A protein surface that mixes nonpolar side chains with ionizable ones poses a double problem: a binder has to cover the former without leaving the latter buried and short of partners. The site considered here, a mostly helical patch on the Ner winged helix-turn-helix DNA-binding domain-containing protein from Acetobacteraceae, was of this kind.

Target sequence: MSESSNPRQPSRKLTEHEAVIIINRIKGREFQNRIAADFDVNPGRISDIKMGRLYPHLPRPPHWTWPKKTD

Starting nanobody (VHH): EVQLLESGGGEVQPGGSLRLSCAASGFTVSTADMSWYRQAPGKQREWVSTIFSDGDTHYAESVKGRFTISRDNAKNTLYLQMSSLRAEDTAVYYCARFTLIRRGGGPYRIRHVWGQGTLVTVKP

Co-folded model of the target and the binder:
Amino acid sequence: MSESSNPRQPSRKLTEHEAVIIINRIKGREFQNRIAADFDVNPGRISDIKMGRLYPHLPRPPHWTWPKKTD
Amino acid sequence: EVQLLESGGGEVQPGGSLRLSCAASGFTVSTADMSWYRQAPGKQREWVSTIFSDGDTHYAESVKGRFTISRDNAKNTLYLQMSSLRAEDTAVYYCARFTLIRRGGGPYRIRHVWGQGTLVTVKP
Repeated sequence: MSESSNPRQPSRKLTEHEAVIIINRIKGREFQNRIAADFDVNPGRISDIKMGRLYPHLPRPPHWTWPKKTD
Repeated sequence: EVQLLESGGGEVQPGGSLRLSCAASGFTVSTADMSWYRQAPGKQREWVSTIFSDGDTHYAESVKGRFTISRDNAKNTLYLQMSSLRAEDTAVYYCARFTLIRRGGGPYRIRHVWGQGTLVTVKP
């Protein structure tokens, strides 16, 4: 399937659009480890996106405790 | 039967403005996740902006503050308002509907349905 799948390095580079999708899923109450598995990346990459270490220009909730769209 | 038809492209001076439209059929824009992409000659197609079904909007760093994505649900149409245009914005602009798909237990992939594209040329 993929020579790029490697747990010790990014299995693939997350694109800017994928980062936007990931931010949206975190806002929708999805667990970060689930998102990492779904995108085949290390969980630290999801945390990097959430905290703005990757793609810092993308808007994020200021306190990340925004009310979820579905509850 | 899903179709996306872009319009509004043309030539514009640097610093100018242009509004792109994308008429959708075969689905309801307000319930879809939609994006604009662009492709300059000899380059890969580049993500520009996304509006999610809940109305949340996002922009590529290269266009943030200059472009605005929006939709008119009554007209079932997606828009891209472009302002402060620069030569590097010259490209064919594509409207897209996207979904995440998973085949078997593998990772998600983004699947796009693309329009035909509309050419934007920024000239001196």

Residues are numbered sequentially along each chain, not by an antibody scheme. All structures, and every verdict on how a substitution affected binding, came from computation rather than measurement.

In the starting model, the binder's Ser35, Tyr37 and Thr50 hydrogen-bonded to target His17, while Trp47, Phe52, His58, Phe98, Leu100 and Ile110 together covered target Val20 and Ile21. Salt bridges joined binder Asp56 to target Lys27 and binder Arg102 to target Asp38. Each variant was compared with its parent, the best design up to that point.

## Tyr59Asp

Binder Tyr59, in CDR2, only grazed target Glu16, His57 and Leu58. Replacing it with aspartate left predicted binding unchanged, and the parent was kept. The aspartate stayed just as marginal to those residues, which suggested that neither ring nor charge was close enough to matter.

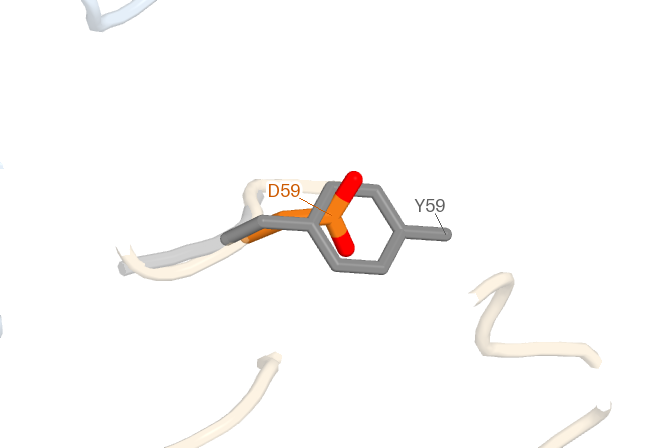
Tyr59Asp, with the old side chain in gray and the new in orange; target residues, blue in these close-ups, are here too distant to be drawn. Only one of the repeated predictions is pictured each time, with dashes for its possible hydrogen bonds; some don't hold up in repeat predictions, and the text doesn't count them.

## Tyr108Trp

Tryptophan replaced Tyr108 of CDR3, which lay against target Asp38 and shared a backbone-to-backbone hydrogen bond with it. The variant ranked level with the parent and was set aside. Both interactions persisted, and the larger ring found no additional partner.

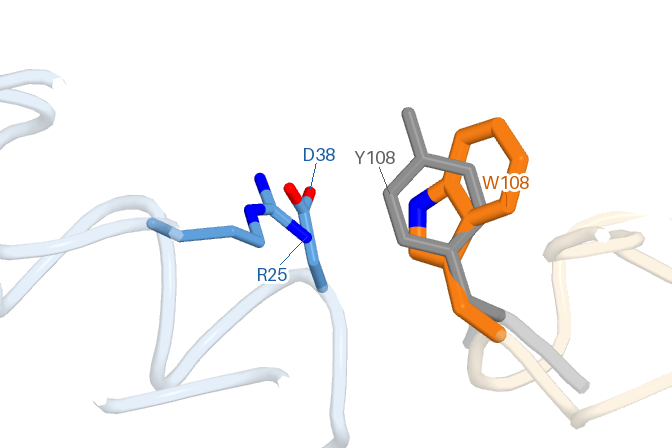
Tyr108Trp beside target Arg25 and Asp38.

## Ile110Val

Ile110 of CDR3, which rested on target Ile21, was shortened to valine. By the model, binding was about as likely as before, so isoleucine stayed. With one carbon fewer, the side chain scarcely reached Ile21, implying that this particular contact contributed little.

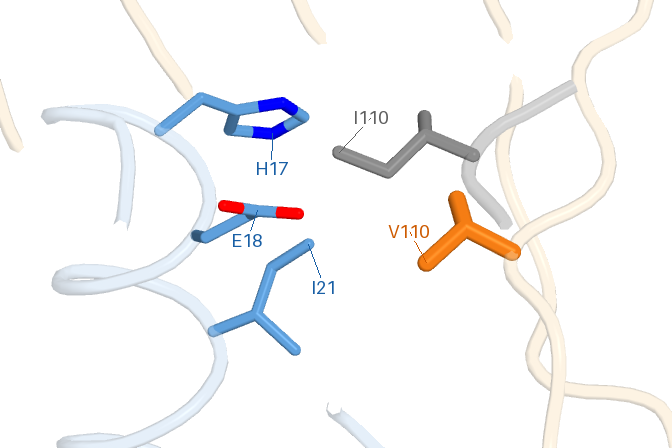
Ile110Val with target His17, Glu18 and Ile21.

## Ser53Asp

This substitution placed a carboxylate at CDR2 position 53, where serine had no lasting contact with the target. Predicted binding was unchanged and the parent stood. Aspartate likewise found no steady partner, and its charge probably remained in water.

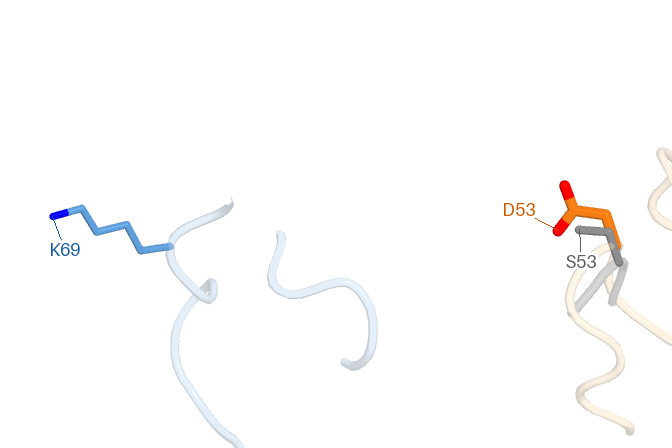
Ser53Asp with target Lys69.

## Ile110His

Binder Ile110, the CDR3 neighbor of target Ile21, was next exchanged for histidine. The variant ranked about the same and was not adopted. The imidazole leaned on target Phe39 instead of Ile21, so one modest contact may simply have been traded for another.

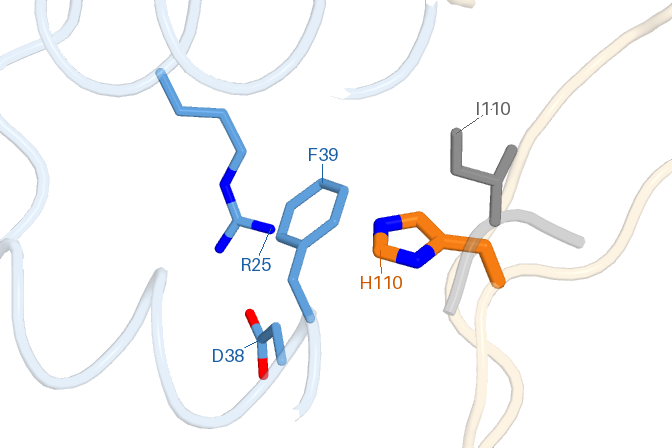
Ile110His with target Arg25, Asp38 and Phe39, the old binder superimposed on the new pose.

## Thr50Val

Thr50 of CDR2 hydrogen-bonded to target His17; its replacement, valine, has a similar shape with a methyl in place of the hydroxyl. The variant was predicted to bind about as well as the parent, which was retained. Valine lost the hydrogen bond and only brushed target His17 and Val20. Binder Ser35 and Tyr37 may have been enough to satisfy the histidine.

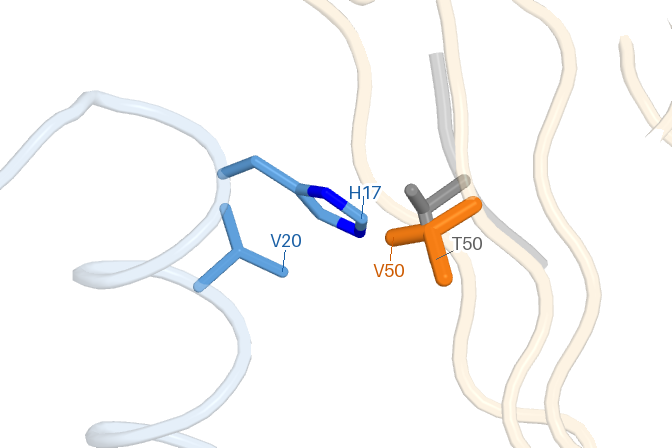
Thr50Val next to target His17 and Val20.

## Tyr59Thr

Threonine was substituted for binder Tyr59, at the fringe of target Glu16, His57 and Leu58. The ranking hardly moved, and the substitution was dropped. Only a glancing contact with Glu16 remained. Together with the aspartate variant, this pointed to a side chain with little part in recognition.

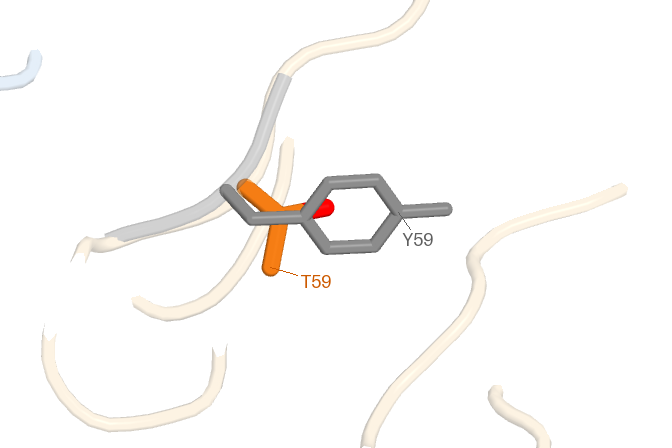
Tyr59Thr, with no target residue near enough to be drawn.

## Phe52Asn

The ring of Phe52 in CDR2, which spanned target Val20, Ile21 and Asn24, gave way to the smaller, polar asparagine. Predicted binding was essentially unchanged, and phenylalanine remained in the parent. The asparagine made no more than a faint contact with Asn24. Uncovering nonpolar surface usually carries a cost, and the contacts did not explain why none appeared.

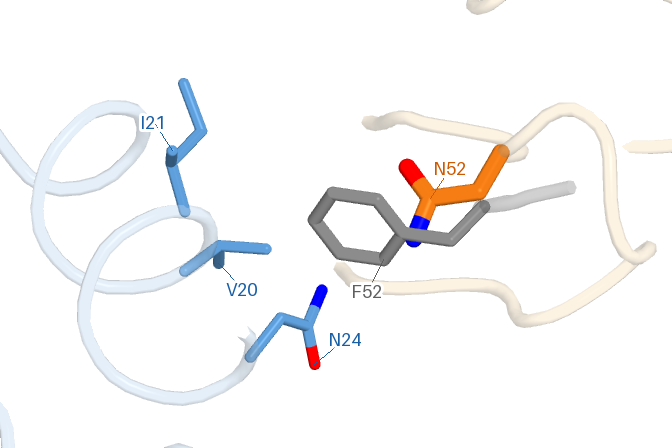
Phe52Asn with target Val20, Ile21 and Asn24.

## Tyr108Leu

Leucine took the place of binder Tyr108, the CDR3 residue that touched target Asp38 and hydrogen-bonded to its backbone. This variant ranked higher and became the parent. Leucine kept both interactions, so the gain could not be traced to a new partner. Since tryptophan had done no better than tyrosine, a compact aliphatic side chain may have fitted beside Asp38 more easily than a rigid ring.

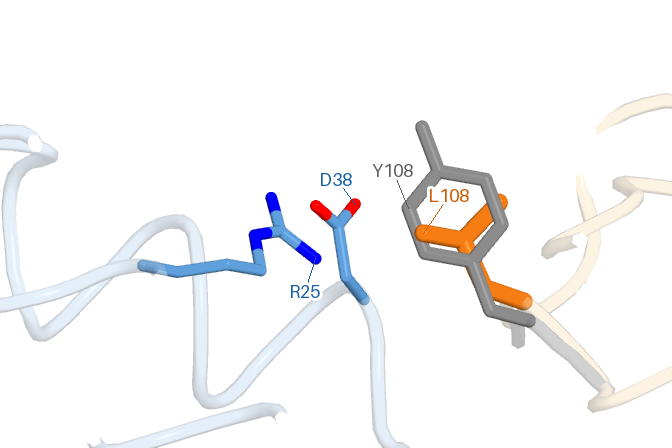
Tyr108Leu beside target Arg25 and Asp38.

## Pro107Leu

In the new parent, Pro107 of CDR3 sat against target Asp40. Changing it to leucine made binding neither more nor less likely by the model, and proline was kept. Leucine met the same aspartate, suggesting that the loop did not depend on the backbone restraint of proline to reach it.

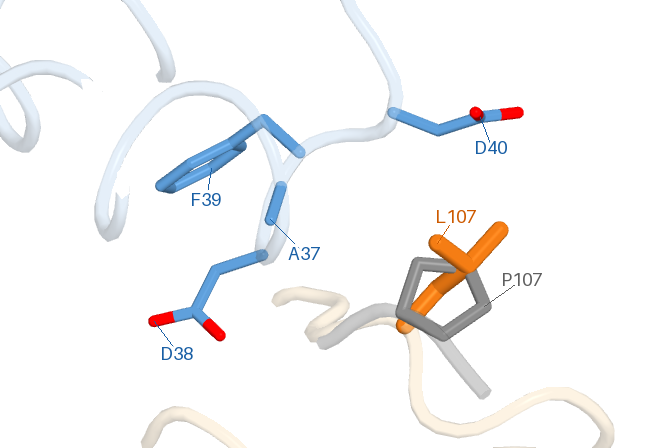
Pro107Leu with target Ala37, Asp38, Phe39 and Asp40.

## Ser35His

Ser35 of CDR1, a hydrogen-bond partner of target His17, was enlarged to histidine. The variant ranked far lower and was rejected. The model could not place it reliably on the target, so no new contacts could be assigned. A plausible cause was crowding: an imidazole in a space suited to a small hydroxyl group would leave little room for the target's own histidine.

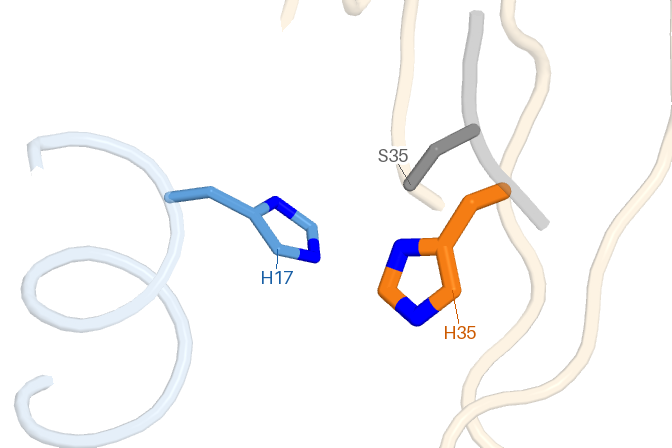
Ser35His with target His17.

## His112Phe

His112 of CDR3, which only skimmed target His17, was changed to phenylalanine. Predicted binding improved, and the substitution was carried forward with Leu108. The phenyl ring settled against His17. Slightly larger than imidazole and cheaper to remove from water, it probably enclosed the target histidine more fully without needing hydrogen bonds of its own.

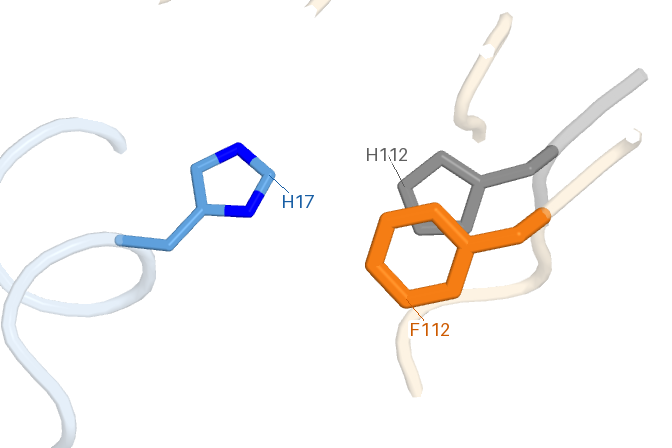
His112Phe with target His17.

## His58Phe

Phenylalanine was also introduced in CDR2, at His58, which lay on target Val20. The variant was predicted to bind better and became the next parent. The new ring retained Val20 and extended its contact to target Ile23 and Pro59. These residues present a hydrocarbon surface, which likely suited a phenyl group better than a polar imidazole.

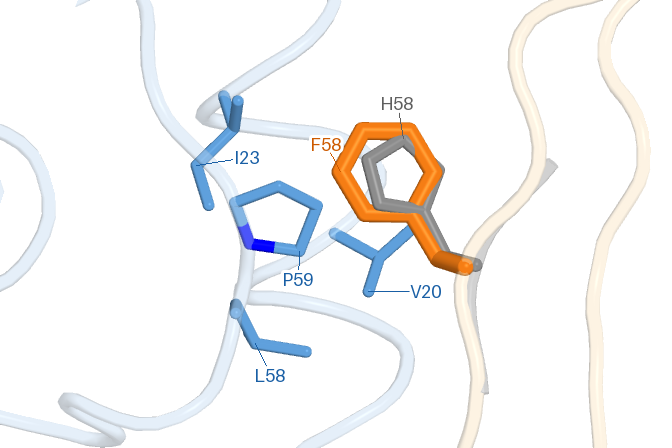
His58Phe among target Val20, Ile23, Leu58 and Pro59.

## Leu108Phe

Binder Leu108, with its side-on contact and backbone hydrogen bond to target Asp38, was replaced by phenylalanine. Predicted binding was reduced, and leucine stayed. The ring preserved both interactions and also reached target Arg25, so an added contact was no guarantee of a gain. Any benefit may have been outweighed by the difficulty of accommodating an aromatic group there.

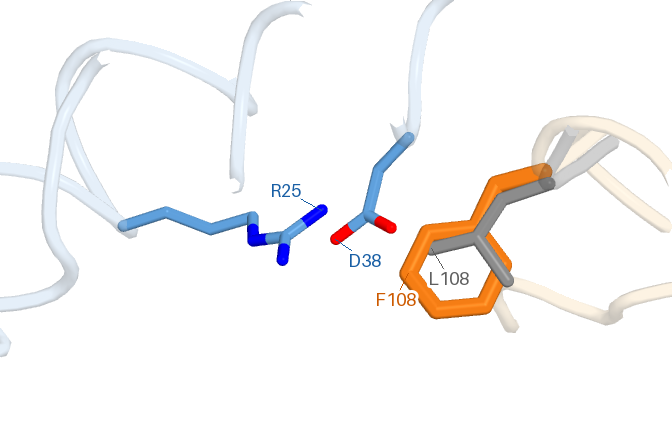
Leu108Phe beside target Arg25 and Asp38.

## Leu108Tyr

This substitution restored the starting tyrosine where binder Leu108 adjoined target Asp38. The variant ranked lower and was discarded. Tyrosine again touched Asp38 and kept the backbone hydrogen bond, leaving the difference unexplained by contacts alone. Leucine had now been preferred to tyrosine in two backgrounds, and the phenylalanine result suggested that the ring, more than its hydroxyl, was the drawback.

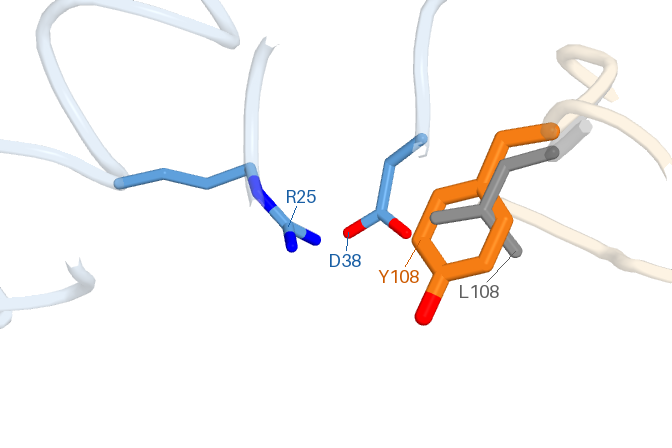
Leu108Tyr beside target Arg25 and Asp38.

## Phe98Lys

Lysine replaced Phe98 of CDR3, whose ring bridged target His17 and Ile21. By the model, the variant was far less likely to bind, and it went no further. Lysine still touched Ile21 but no longer His17. The losses also spread, as binder Thr50 parted from target Val20 and binder Leu100 from target Ile21. A flexible, charged side chain in this largely nonpolar region probably paid heavily for shedding water and loosened the packing around it.

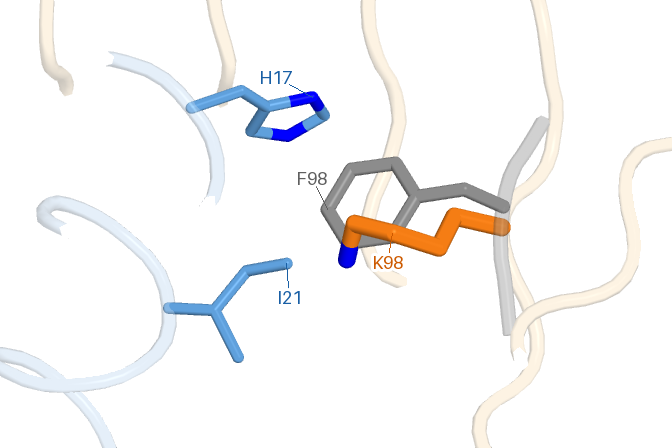
Phe98Lys with target His17 and Ile21.

## Phe58Tyr

Binder Phe58, which covered target Val20, Ile23 and Pro59, gained a hydroxyl by conversion to tyrosine. The variant ranked alongside the parent and did not displace it. Tyrosine kept those contacts and added a hydrogen bond to target Lys27. That bond may have done little more than replace bonds to water, leaving the shared six-membered ring as the useful feature.

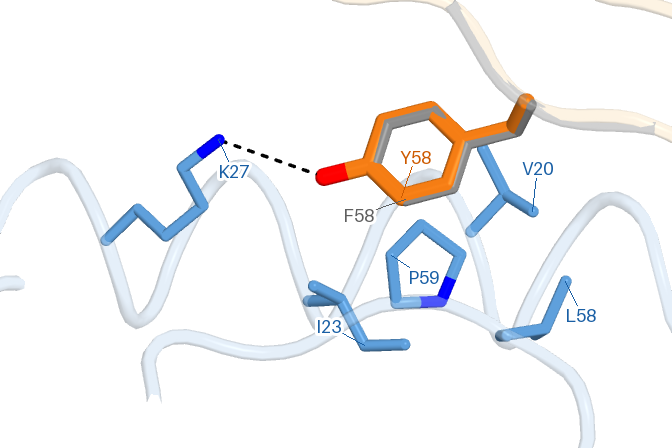
Phe58Tyr with target Val20, Ile23, Lys27, Leu58 and Pro59.

## The resulting design and the site's preferences

The best design carried His58Phe + Tyr108Leu + His112Phe. It ranked far higher than the starting nanobody, although its interface was predicted with only moderate confidence.

Final sequence: EVQLLESGGGEVQPGGSLRLSCAASGFTVSTADMSWYRQAPGKQREWVSTIFSDGDTFYAESVKGRFTISRDNAKNTLYLQMSSLRAEDTAVYYCARFTLIRRGGGPLRIRFVWGQGTLVTVKP

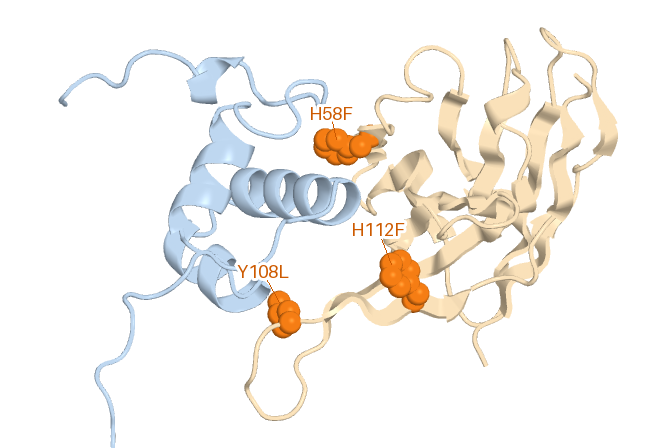
The whole final complex, with the target in pale blue, the binder in pale orange and the side chains that differ from the start as orange spheres.

The predictions favored a binder that surrounded target His17 with both hydrogen-bond partners and aromatic rings. That meant a small serine at binder position 35 and phenylalanines at 98 and 112, alongside the framework residues Tyr37 and Trp47. Over target Val20, Ile23 and Pro59, they favored phenylalanine or tyrosine at binder position 58. Beside target Asp38, they favored leucine at binder position 108, where the backbone hydrogen bond survived every substitution. Tyr37, Trp47 and the salt-bridging Asp56 and Arg102 of the binder were never varied, so their importance could only be inferred from their modelled contacts.

Binder positions 50, 52, 53, 59, 107 and 110 tolerated the substitutions tried, one at a time, without predicted gain. The choices to avoid, by the model, were an aromatic ring at 108 and, above all, a bulky residue such as histidine at 35 or a charged one such as lysine at 98.